The starting design was a helical minibinder of 72 residues, and it had no dependable predicted position on its target, a 2Fe-2S ferredoxin-type domain-containing protein from Chitinophagaceae. All structures and binding effects described here were computed, and none should be taken as a measurement.

Target sequence: MYQIKVKFEQVGRSPVVLHQVAASQSLLDICLDNGIELQHKCGASCACSTCHLYVVTGMAFLSGITSREEDFIERAENPRPESRLGCQCTLLPGTGELEIMVPDQQQFVQEEEGILL

Starting binder sequence: YEEEYREAKALVEQLRKIPKDQRPPAADEYIDYFEEIEREREQNRGGDPEIEEKIRKRFWRLAYYLRQILAQ

Each variant was made from the best design so far, called the reference, and compared with it. Swaps always refer to binder residues.

The first variant was E29A+Y65I, in helices 2 and 3, where neither original residue had assignable contacts. With these swaps, predicted binding improved, and the variant became the reference. The binder now settled with A29 grazing target G64 and its I65 against target M59. Removing a charge or a bulky ring may have let the helices seat, though neither swap was tested alone.

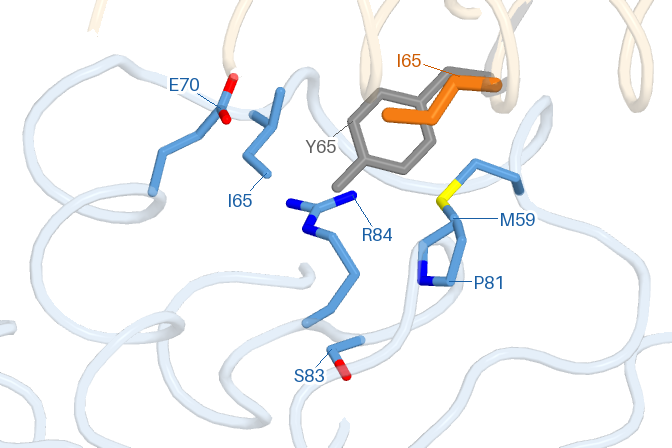
Y65I is shown near target M59, I65 and E70, with the old side chain gray, the new one orange and target residues blue. Throughout, dashed lines are the polar contacts of just the one model drawn; some don't hold up in repeat predictions, and the text doesn't count them.

I65R replaced the isoleucine lying against target M59. This variant was predicted to bind about as well as the reference, which stayed. The arginine reached target I65, formed a salt bridge with target E70 and hydrogen-bonded to the backbone of target P81 and S83. Binder P25 and A26 lost contacts around target A60, perhaps offsetting those gains.

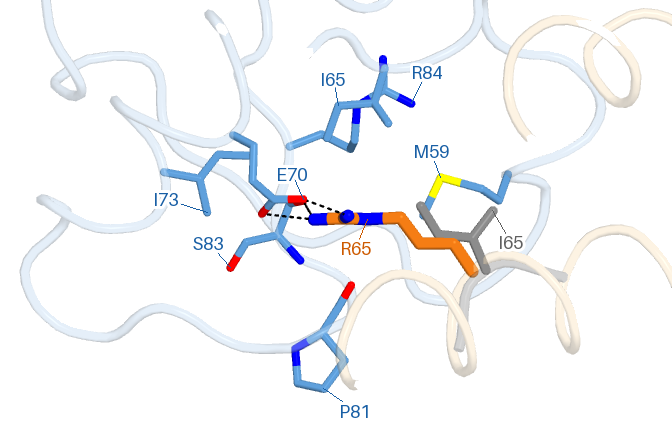
I65R is shown among target M59, I65, E70, P81 and S83.

A29G+R61K changed the alanine near target G64 and a helix 3 arginine that paired with target E70 and E74 and bonded to the backbone of target R80 and P81. The model left affinity about where it was, and the swaps were not kept. G29 still grazed target G64, while K61 retained the bridge to target E70 but not E74. Preserving the positive charge probably made the lysine tolerable.

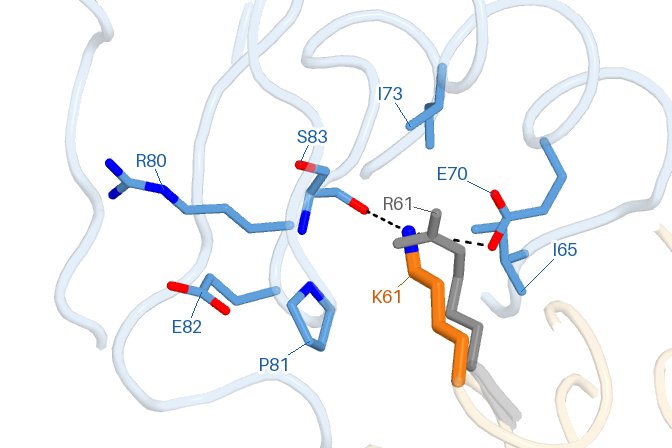
R61K is shown beside target E70, R80, P81 and S83.

F59H altered a helix 3 residue with no lasting target contact. Following this swap, the binder was expected to hold about as tightly as the reference, which was retained. The histidine did not engage the target either, a likely reason for the indifference.

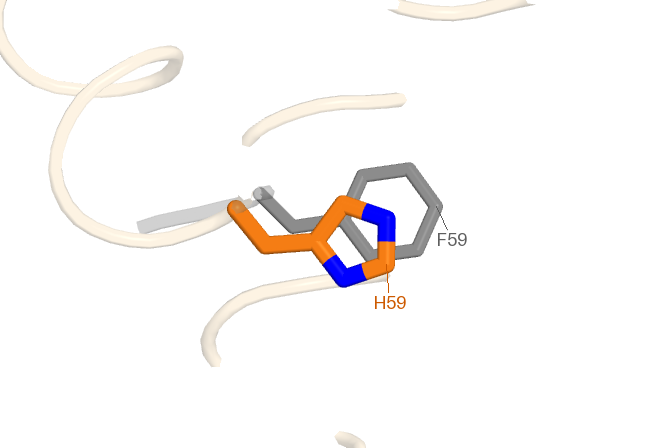
F59H is shown with no target residue near enough to draw.

In Y33L+K57Y+R58Y+R61S, the helix 2 tyrosine had lain along target I65, T66 and S67 and hydrogen-bonded to target E70. The basic residues had between them paired with target E70, D71 and E74. Predicted binding deteriorated sharply, and the variant was dropped. No reliable pose remained, plausibly because this acidic patch had lost its positive partners.

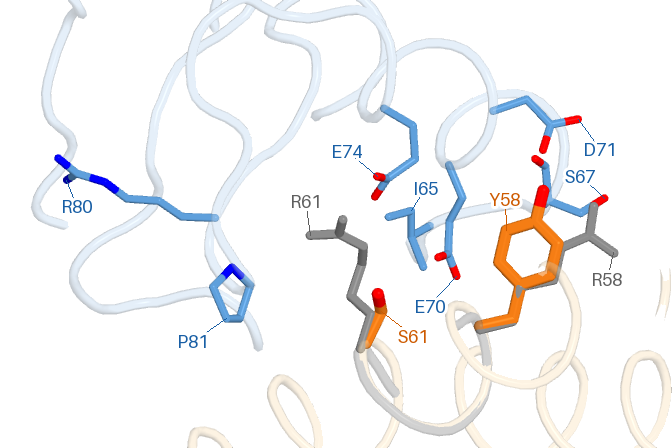
R61S and R58Y are laid onto the reference's pose near target E70, D71 and E74.

A26V enlarged a helix 2 alanine that touched target A60 and shared a backbone hydrogen bond with it. With A26V, modelled binding held steady, and the reference stood. Valine contacted target A60 and L92, but neighbouring binder P25 lost its packing, suggesting an even trade.

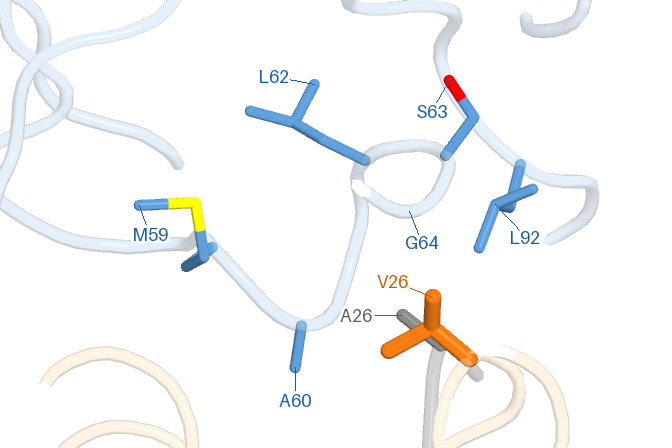
A26V is shown near target A60, L62 and L92.

Y1S+K57M+I65R changed a terminal residue without steady contacts, a lysine paired with target E74 and the isoleucine on target M59. This variant was predicted to bind more avidly than the reference and replaced it. R65 again bridged to target E70, and binder R58 picked up target E74, while S1 and M57 made no lasting contact. Since I65R alone had been neutral, the gain presumably involved the other swaps, but the contacts did not show how.

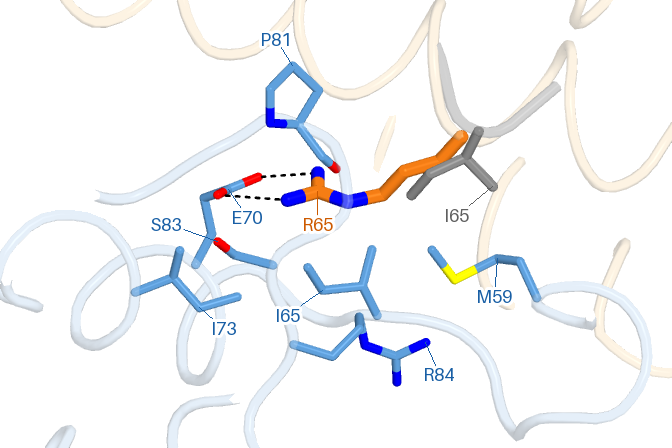
I65R is shown with target I65, E70 and P81.

Y64G removed a helix 3 ring that rested on target P81 and E82. The model put affinity far higher than before, and this became the reference. Glycine only brushed target P81, but binder R58, R61 and R65 gained packing on target E74, R80 and M59, respectively. Although glycine usually costs helix stability, the tyrosine may have been propping the helix away from a better fit.

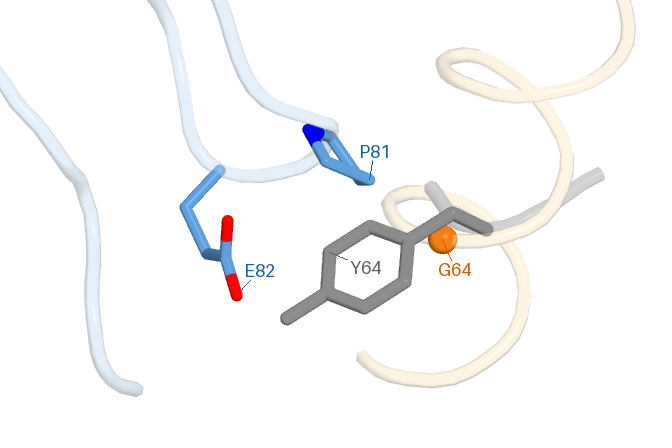
Y64G is shown beside target P81 and E82.

E36R+R58M+R61M replaced a glutamate hydrogen-bonded to target S67 and the arginines that together bridged to target E70, D71 and E74. Following these swaps, the binder was expected to hold far less tightly, so they were discarded. R36 still bonded to target S67 and M61 packed around target P81, but M58 only skimmed target E70. Methionine has reach without charge, so the lost salt bridges were the likeliest cause.

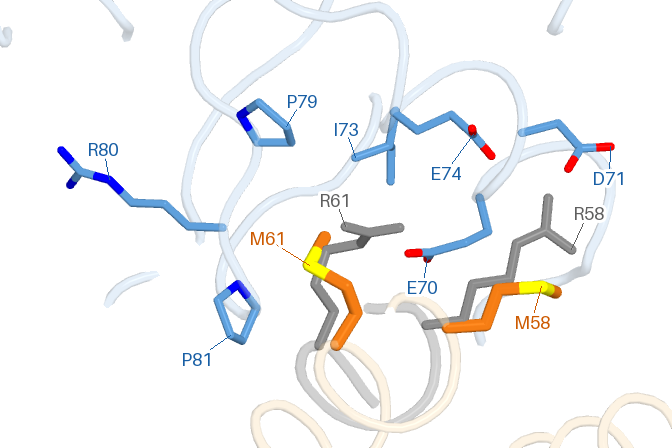
R61M and R58M are shown facing target E70, D71, E74 and P81.

In E3K+E4H+A26N+L66M, only A26 had been touching the target, lightly, at target L62, S63, G64 and L92. Computed binding improved, and all four swaps entered the reference. N26 hydrogen-bonded to the backbone of target M59, A60 and L62 and leaned on target L92, while the other new residues made no steady contact. An amide suits exposed loop backbone, making N26 a plausible contributor, though its effect was not isolated.

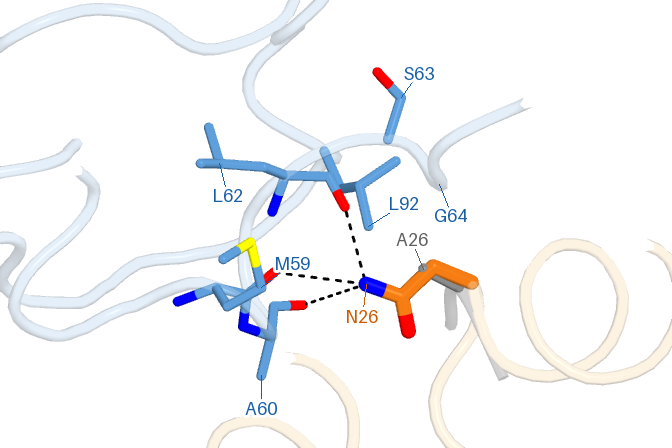
A26N is shown with target M59, A60, L62 and L92.

P25Y+R61S+R65Y+Q68V changed a loop proline on target L92, two arginines paired with target E70, and a glutamine bonded to the backbone of target V55, V56, G58 and M59. With these swaps, predicted binding weakened greatly, and the reference stayed. The binder no longer found a consistent position. Lost charge could explain this, as could valine's inability to form side-chain hydrogen bonds.

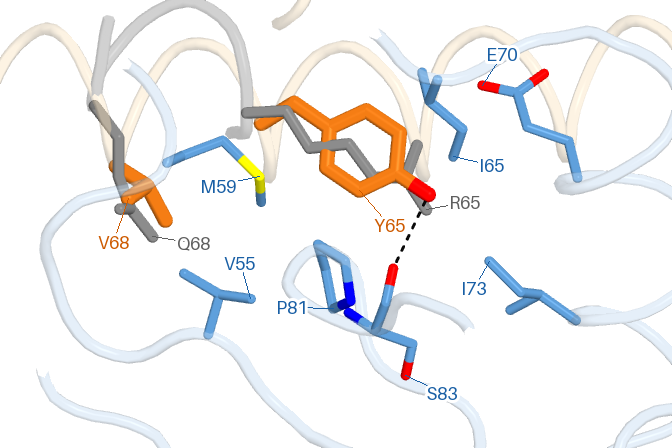
R65Y and Q68V are shown near target V55, M59, E70 and P81.

Y33R+W60I+R65G replaced the tyrosine along target I65 to S67, a tryptophan on target R80 and P81, and the arginine linking target E70 to the backbone of target P81 and S83. The variant was predicted to bind far less avidly and was set aside. R33 formed a salt bridge with target E70, but I60 kept only target P81 and G65 scarcely reached target M59. The new charge pair apparently could not repay the lost packing and bonds.

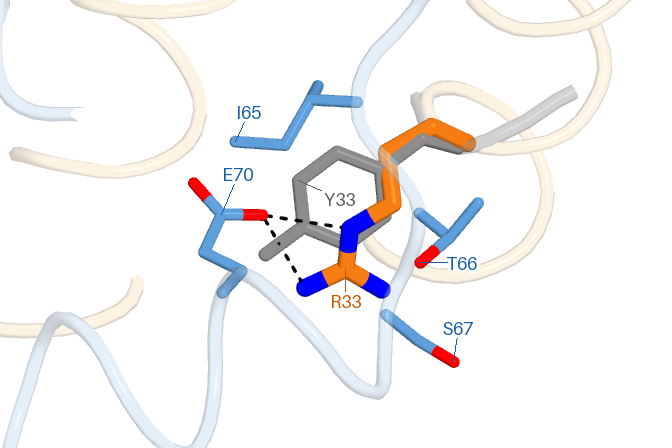
Y33R is shown against target I65, T66, S67 and E70.

K20P+D21G altered loop residues that had no stable contact with the target. The model suggested essentially unchanged affinity, and the reference was kept. The replacements also stayed clear of the interface, which probably explained the result.

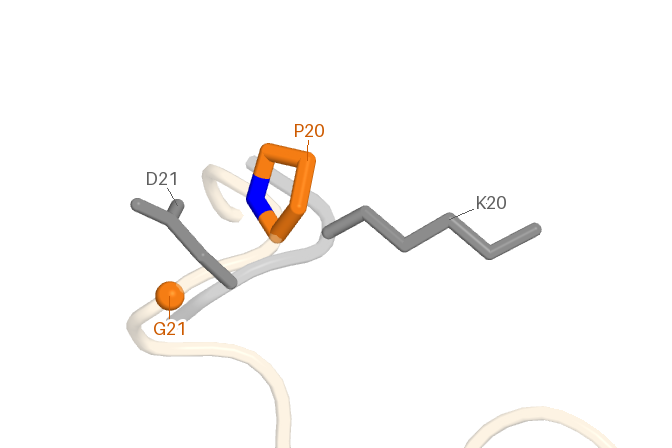
K20P and D21G are shown with no target residue within drawing range.

A29S+Y33I+E36M+L62F changed helix 2 residues lining target G64 to S67, plus a helix 3 leucine that grazed target I65. Modelled binding deteriorated, and the swaps were not carried forward. Helix 2 kept much of its packing, but the hydrogen bonds to target E70 and S67 disappeared, and F62 found no steady partner. This suggested that nonpolar contact alone served this stretch less well.

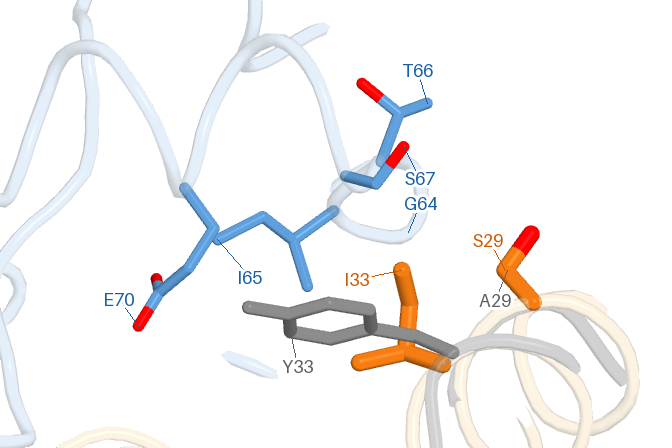
Y33I and A29S are shown along target G64, I65, T66, S67 and E70.

N26S+Y33L+R61F replaced the asparagine bonded to the target's loop backbone, the tyrosine bonded to target E70 and an arginine paired with target E70 and E74. With these swaps, computed binding fell steeply, leaving the reference in place. S26 bonded only to target L62, while binder L33 and F61 offered packing alone. Binder R58 also shifted from target D71 and E74 to E70, so a broadly thinned polar network was the probable cause.

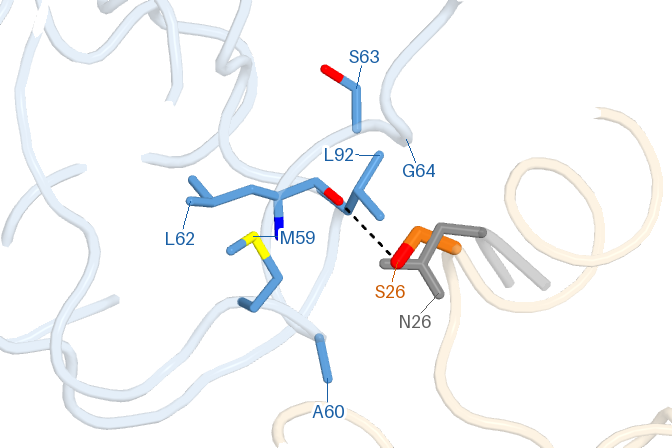
N26S is shown near target M59, A60, L62 and L92.

Y30E+R58Y+I69A changed a tyrosine on target G64 and I65, the arginine paired with target D71 and E74, and an isoleucine on target M59. This variant was expected to bind far less avidly than the reference and was rejected. It had no trustworthy pose to inspect, but a more negative charge and reduced packing would both be likely to suit this acidic site poorly.

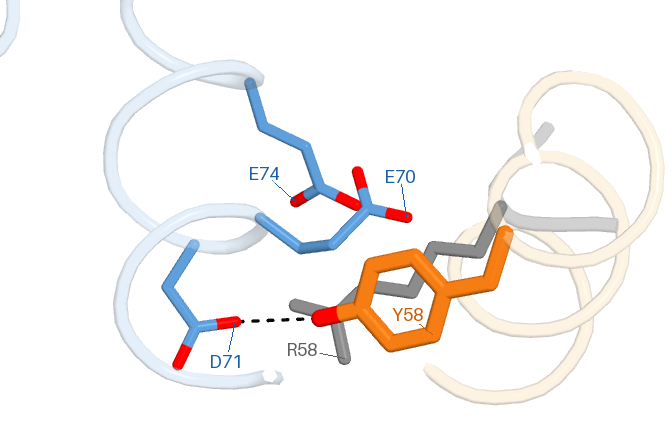
R58Y is shown facing target E70, D71 and E74.

The best design overall was therefore the reference carrying Y1S+E3K+E4H+A26N+E29A+K57M+Y64G+Y65R+L66M relative to the start. It had a confidently modelled interface and was predicted to bind far better than the starting design.

Final binder sequence: SEKHYREAKALVEQLRKIPKDQRPPNADAYIDYFEEIEREREQNRGGDPEIEEKIRMRFWRLAGRMRQILAQ

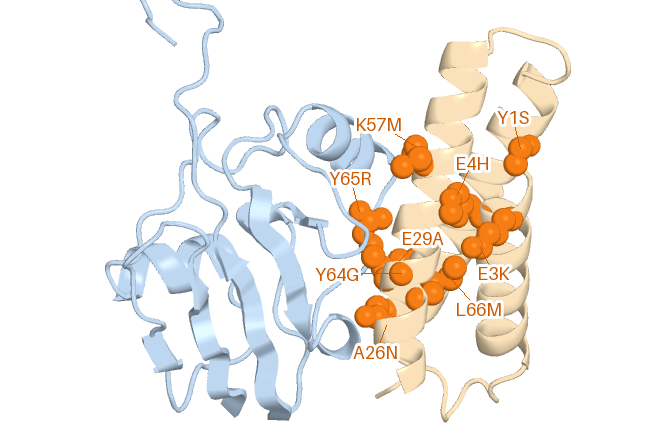
The final complex is shown with the target pale blue, the binder pale orange and side chains that differ from the start as orange spheres.

For this target, the predictions favored long, positive side chains at binder positions 58, 61 and 65, facing target E70, D71 and E74. Arginine filled all three, and lysine was tolerated at 61. They also favored hydrogen-bonding groups: amides at binder 26 and 68 for the backbone around target M59, tyrosine at 33 for target E70, and glutamate at 36 for target S67. Binder P25, Y30, W60, I69 and Q72 supplied the surrounding packing, with a small residue at 29 opposite target G64. The clearest gain from a single swap came from glycine in place of tyrosine at binder 64, beside target P81.

The predictions argued against that bulky ring, and against combinations that neutralized binder R58 or R61 or replaced Y33, although those losses always involved several swaps at once. Changes away from the interface at binder 20, 21 and 59 made little predicted difference.